Interviewer: The target is a bacterial protein annotated as transcriptional modulator of MazE/toxin MazF, and the binder is an antibody Fv.

Target: MRNAGDVVLFRFPQADLAEGKLRPALLLGKLPGEFDDWLTCMVSSQTRHYLPDFDEIVQEGDPDFARSGLKLESVIRVGRLAVIEGDHLLGEVGRITDERLKRIKRHLADWVLE

Starting design: VH: QVQLQESGPGLVKPSETLSLTCTVSGFPVNDQYNHWVRQAPGKGLEWLGVILPRGTTTYNTPFTSRLTISVDTSKNQFSLKLSSVTAADTAVYYCARLDDWALLHWGQGTLVTVSS VL: EIVLTQSPDFQSVTPKEKVTITCRASQSVSILLHWYQQKPDQSPKLLIKHINTLMSGIPSRFSGSGSGTDFTLTINSLEAEDAATYYCQQSLGQPATFGQGTKLEIK

Folding the sequences together gives this model.
Amino acid sequence: MRNAGDVVLFRFPQADLAEGKLRPALLLGKLPGEFDDWLTCMVSSQTRHYLPDFDEIVQEGDPDFARSGLKLESVIRVGRLAVIEGDHLLGEVGRITDERLKRIKRHLADWVLE
Amino acid sequence: QVQLQESGPGLVKPSETLSLTCTVSGFPVNDQYNHWVRQAPGKGLEWLGVILPRGTTTYNTPFTSRLTISVDTSKNQFSLKLSSVTAADTAVYYCARLDDWALLHWGQGTLVTVSS
Amino acid sequence: EIVLTQSPDFQSVTPKEKVTITCRASQSVSILLHWYQQKPDQSPKLLIKHINTLMSGIPSRFSGSGSGTDFTLTINSLEAEDAATYYCQQSLGQPATFGQGTKLEIK
């Protein structure tokens, strides 16, 4: 059962023959309607893309690093949104703290309302 | 391409410290999880511990008091020290490296014998 | 700690027969369940990652299946070169545990 705040694995389809690598994404919420679609934030180990006061970094020492299932220090790119079909969400590996989820949702909402 | 190679003494005396180094080629040692795994003769694979890119380590519970894993980025190496060894620590020691959430890259292994 | 229990521990098999090896996890490992082959005096070799993704260069007679806690490695038509010890391994939790191994021998 999927919930907002879960860290999930997905794989972009690759052209033809190669399977893409598993990538983490953060679930923000299921879209309304009859389809099993989820609004997500992309998660990247490329921490140079971090936007202060907007993005979140999950660091090795943070209380939710281990429970998130992330294997590397990672940036949750709050502005890198995607809708991912449930069939492409391959498995849950953990979750972030509710406090971090609230911050992410607040930053996204404030930005969209500007 | 990633290559791993274990090095260190093949014979260690009881009560001394077993010390091994894994040299990583092809990628920076500190851009992924690096693991130590061992295999006693005729036995299965036993996970020892892991070092994360920022130097955080996690050790298998039986080894928490004796095991130290460290990294040397200038030499592109990570290392294992196991103190107070006994004959039960005789094993082939492997280094391994995470790729796409699985242990894809393995060294060829080095046998360490603990004997007087 | 997540315990992985394989079955059987040992199996003696005739070439061209189908072989099934099971791995049961003490708790969910999501899709982070992998299979390794180890031949005598060699390092473990990753065969299958993420339950059912066959690694490049591995023959199509190997397949993986399962979900959550119950997983299966299948060798559809055994070849003599498949005599080896097989391990399942999970990478969700730490320690990253291995099953105890399943040794296959050719009759």

What does the site look like?

Designer: Its strands carry hydrophobic L9, L90 and V93, while loops supply L22, L72 and charged R11, K21, E60, K71 and E73. Binder residues are marked HC or LC for heavy or light chain, and unmarked ones are the target's. Numbering is sequential along each chain. All structures and binding outcomes here are computed predictions, not measurements.

Interviewer: How does the replacement LC A96Y fare?

Designer: The alanine has no stable contact with the target. With tyrosine, the candidate is predicted to bind far worse. It cannot be placed reliably, so contacts offer no explanation, and the start remains the running best.

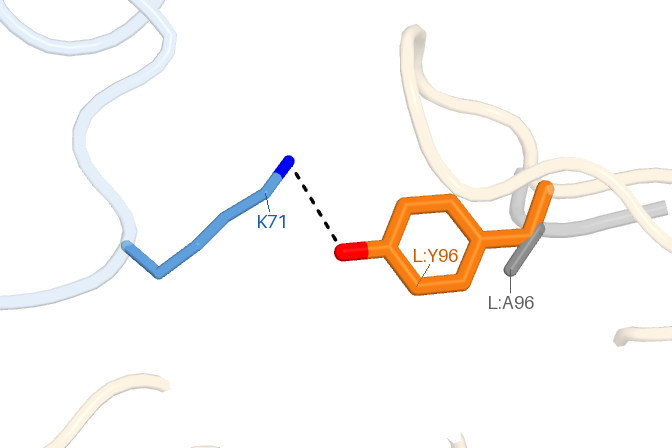
LC A96Y near target K71, with the old side chain gray, the new one orange and target residues blue. Each close-up shows one of several predicted models, with close polar atoms joined by dashes; some don't hold up in repeat predictions, and the text doesn't count them.

Interviewer: What about HC Y33L + HC R54S + LC S91T?

Designer: HC Y33 lies against K71 and L72 and hydrogen-bonds to the K71 backbone. HC R54 contacts E60 and forms a salt bridge with E73, while the LC S91 backbone bonds to K71. Predicted affinity increases greatly, making this the running best. Leucine keeps the packing without the hydrogen bond, serine bonds to E60, and threonine keeps the backbone bond. A smaller residue at HC 33 may fit better, but no replacement is isolated.

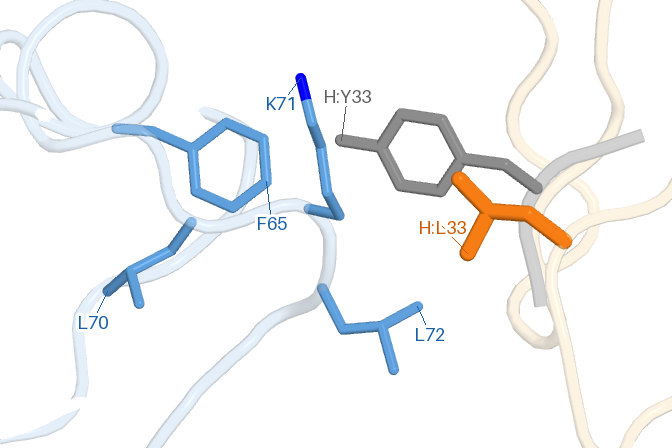
HC Y33L with target F65, L70, K71 and L72.

Interviewer: And HC L33Q + LC A96Y on that design?

Designer: The leucine rests against K71 and L72, and the alanine still lacks a partner. The pair is predicted to boost binding and is carried forward. Glutamine hydrogen-bonds to the K71 backbone, tyrosine also bonds to K71, and HC L98 settles against that lysine. Since the tyrosine alone is predicted to harm the start, its effect seems to depend on its neighbors.

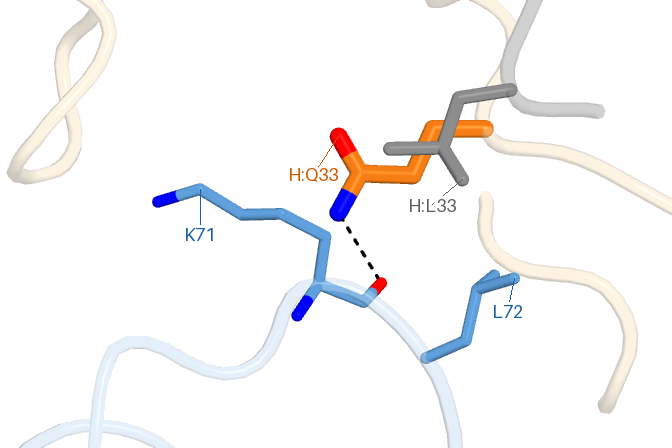
HC L33Q with target K71 and L72.

Interviewer: What happens with HC W101F?

Designer: The tryptophan covers L9, L22, P24, K71 and V93 and hydrogen-bonds to the L22 backbone. This candidate is much less likely to bind, by the model. Phenylalanine reaches only L9, L22 and K71, without the bond. A ring that is both smaller and entirely nonpolar probably serves this spot poorly.

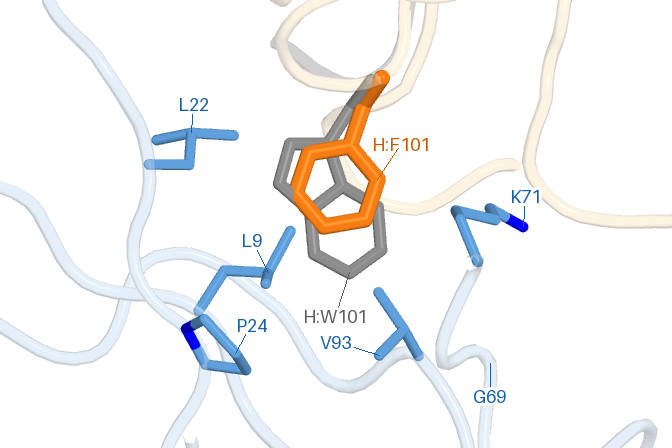
HC W101F among target L9, L22, P24, K71 and V93.

Interviewer: How about HC D99Q + LC I31V?

Designer: The aspartate forms a salt bridge with K21, and the isoleucine touches L9, L22 and L90. Predicted affinity decreases. Glutamine finds no lasting partner and valine reaches only L90, so lost charge pairing, reduced hydrophobic contact or both could be responsible.

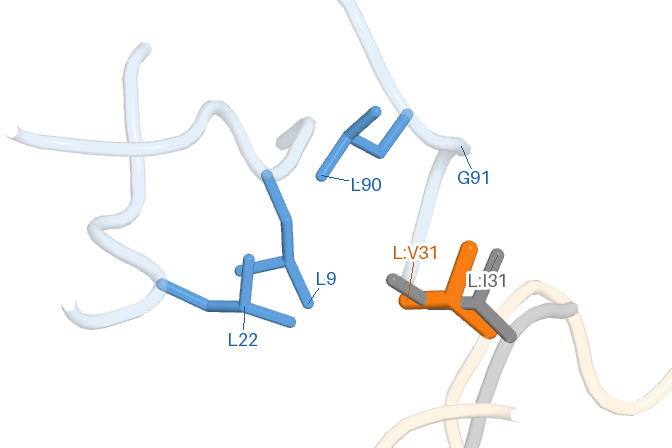
LC I31V with target L9, L22 and L90.

Interviewer: What does HC S54G + HC T56V + HC D100S do?

Designer: The serine and threonine hydrogen-bond to E60, while the aspartate leans on K21 and bonds to the L22 backbone. The combination is predicted to be very harmful. Glycine bonds to E60 through its backbone, valine merely rests against it, and HC S100 disengages. HC D99 also loses K21 and HC W101 loses L22, suggesting that their loop, CDR-H3, shifts.

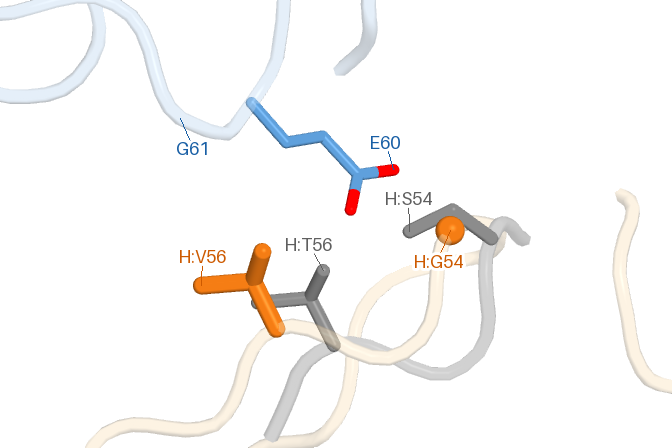
HC T56V + HC S54G beside target E60 and G61.

Interviewer: And LC L32K + LC Y96R?

Designer: The leucine contacts L9 and V93, and the tyrosine bonds to K71. This candidate is predicted to bind much worse, with no dependable placement. Positive charges beside a hydrophobic patch and a lysine are a plausible cause.

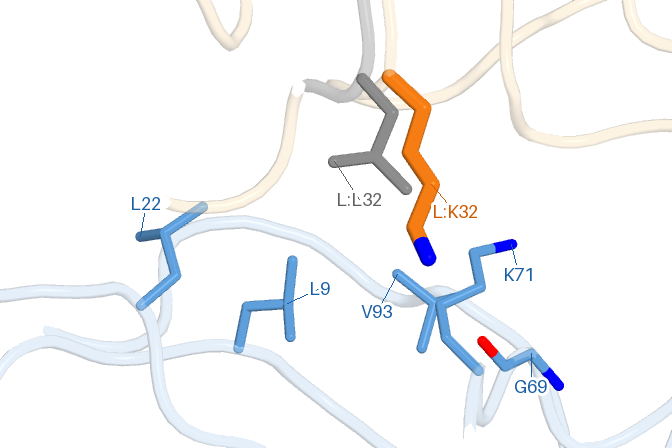
LC L32K, overlaid on the earlier design's pose, with target L9, L22, K71 and V93.

Interviewer: What comes of HC D100S + LC T53A + LC L92T?

Designer: HC D100 engages K21 and L22, and LC T53 hydrogen-bonds to E19. LC L92 touches V93 and bonds to K71 through its backbone. Predicted affinity decreases sharply. Serine and alanine make no persistent contacts, and threonine only grazes K71. Despite some gains elsewhere, CDR-H3 again loses its hold on K21 and L22. That points to the shared HC D100S, though it never appears alone.

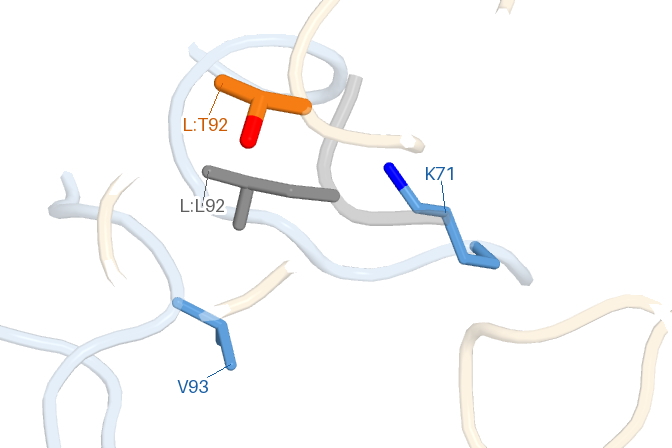
LC L92T with target K71 and V93.

Interviewer: How does HC D31E + HC Q33W + HC S54R compare?

Designer: The aspartate just brushes L72, the glutamine bonds to the K71 backbone, and the serine bonds to E60. By the model, this candidate is far less likely to bind. Its position is uncertain, so crowding by tryptophan near K71 is only a guess.

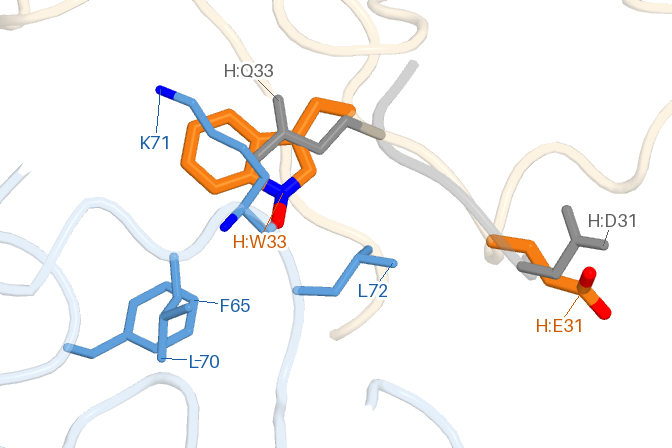
HC Q33W + HC D31E with target F65, L70, K71 and L72.

Interviewer: What about HC S54E + LC I31T + LC T53N?

Designer: HC S54 bonds to E60, LC I31 meets L9, L22 and L90, and LC T53 bonds to E19. The set is predicted to diminish binding greatly, and no trustworthy arrangement emerges. Glutamate might repel E60, and threonine may be too polar for the leucine patch.

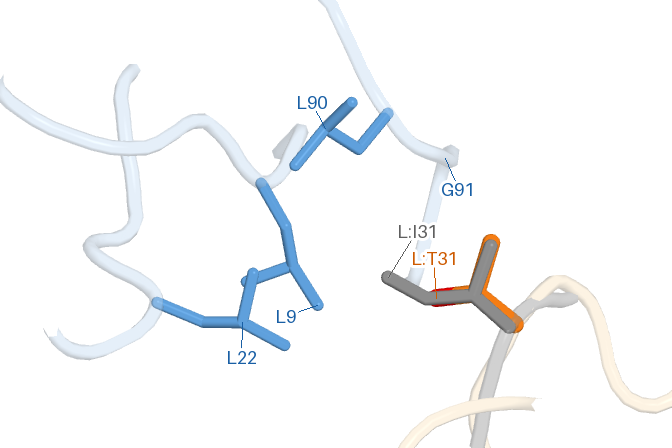
LC I31T, overlaid on the earlier design's pose, with target L9, L22 and L90.

Interviewer: And HC D99S by itself?

Designer: The aspartate pairs with K21. Replacing it is predicted to be harmful. Serine, like glutamine earlier, makes no stable contact, which suggests that the negative charge matters and polarity alone is not enough.

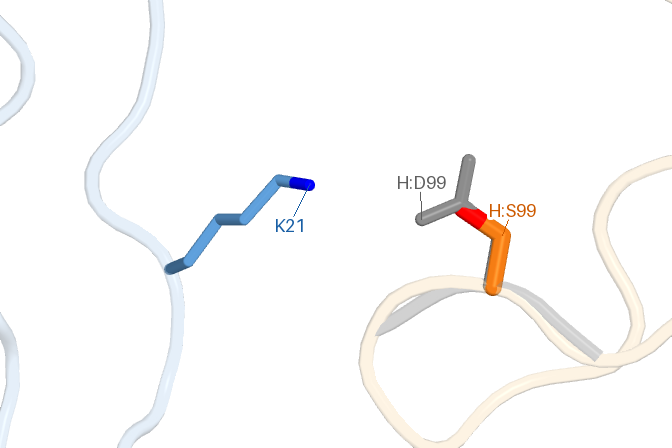
HC D99S beside target K21.

Interviewer: What does HC S54R do by itself?

Designer: The serine hydrogen-bonds to E60. With arginine, the starting residue, the candidate is predicted to bind better and becomes the running best. Arginine lies along E60, bonds to it through the backbone and forms a salt bridge with E73. A long, positive side chain apparently suits this acidic patch, so the earlier gain involving HC R54S probably comes from its companion replacements.

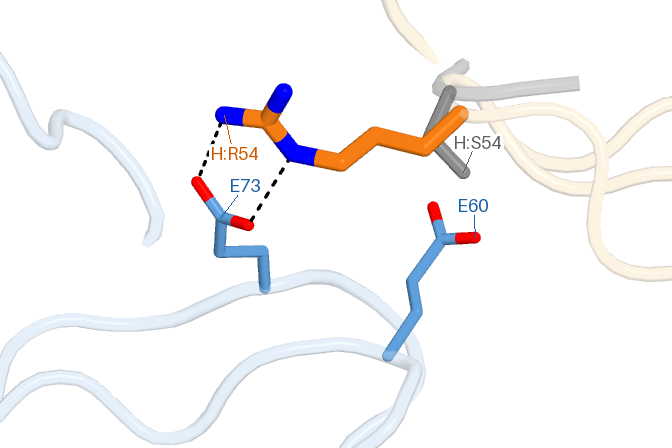
HC S54R with target E60 and E73.

Interviewer: How about HC R54K + HC W101Y?

Designer: The arginine engages E60 and E73, while the tryptophan covers L9, L22, P24 and K71 and bonds to the L22 backbone. Predicted affinity is about unchanged, and the running best stays. Lysine preserves the salt bridge. Tyrosine touches the same residues as phenylalanine does, so those contacts don't explain the milder outcome. Its hydroxyl may help, or the lysine may compensate.

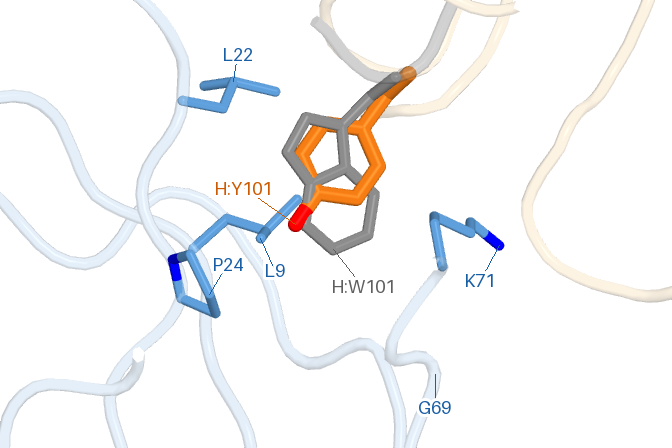
HC W101Y among target L9, L22, P24 and K71.

Interviewer: What happens with HC Q32W + LC H50Y + LC T91W?

Designer: The glutamine touches L72, the histidine bonds to R11 and contacts L22, and the threonine's backbone bonds to K71. This candidate is predicted to bind far worse. HC W32 only skims the target, LC Y50 loses R11, and LC W91 has no steady partner. CDR-H3 also loses its bonds to L22, perhaps displaced by the added bulk.

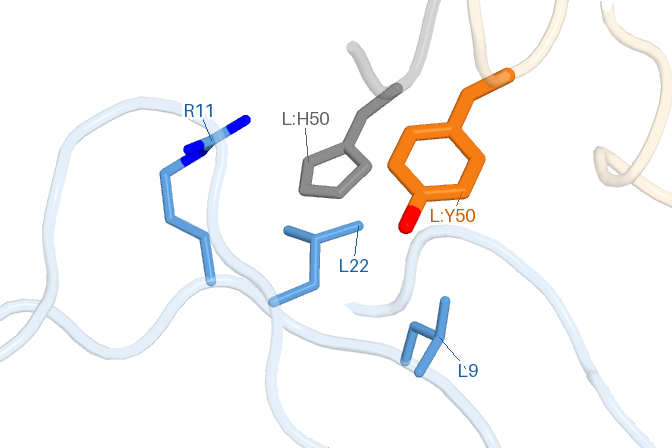
LC H50Y with target L9, R11 and L22.

Interviewer: And HC Q32E + LC T53E?

Designer: The glutamine rests against L72, and in the running best the threonine hydrogen-bonds to R11. The pair is predicted to be harmless but no real help, so it is not kept. LC E53 forms a salt bridge with R11, while HC E32 nearly loses L72. The effects may cancel, or both may be small.

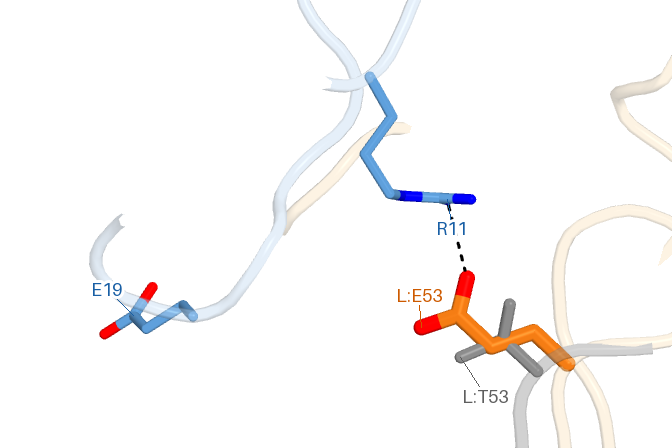
LC T53E with target R11 and E19.

Interviewer: Which design is best overall?

Designer: The one carrying HC Y33Q + LC S91T + LC A96Y, with HC R54 as at the start. It is predicted to bind far better than the starting design.

Final design: VH: QVQLQESGPGLVKPSETLSLTCTVSGFPVNDQQNHWVRQAPGKGLEWLGVILPRGTTTYNTPFTSRLTISVDTSKNQFSLKLSSVTAADTAVYYCARLDDWALLHWGQGTLVTVSS VL: EIVLTQSPDFQSVTPKEKVTITCRASQSVSILLHWYQQKPDQSPKLLIKHINTLMSGIPSRFSGSGSGTDFTLTINSLEAEDAATYYCQQTLGQPYTFGQGTKLEIK

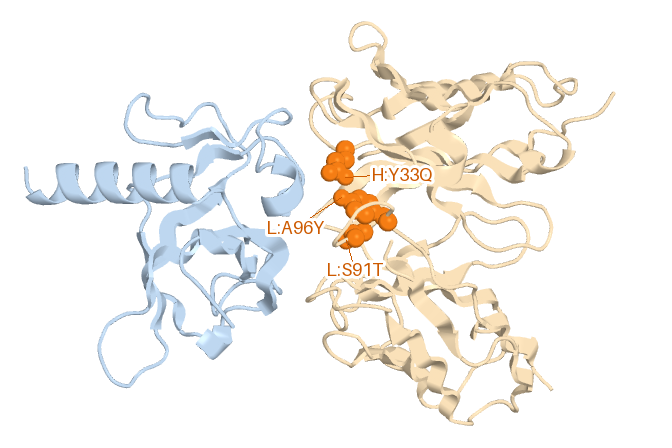
The whole final complex, with the target pale blue, the binder pale orange and side chains that differ from the start as orange spheres.

Interviewer: So what does this target want from a binder?

Designer: The predictions favor surrounding K71 with hydrogen-bond partners: HC Q33 and LC Y96 together, plus the backbones of LC T91 and LC L92. They favor complementary charges, with aspartate at HC 99 facing K21 and arginine, or perhaps lysine, at HC 54 facing E60 and E73. The hydrophobic surface around L9, L22, L90 and V93 suits tryptophan at HC 101, possibly tyrosine, and aliphatic residues at LC 31, LC 32 and LC 92.

They disfavor phenylalanine at HC 101, neutral residues at HC 99, and LC Y96 in its starting surroundings. Less certainly, because those replacements come in groups, they argue for keeping HC D100 and HC T56, and against charge on the hydrophobic patch or tryptophan beside K71 at HC 33 or LC 91.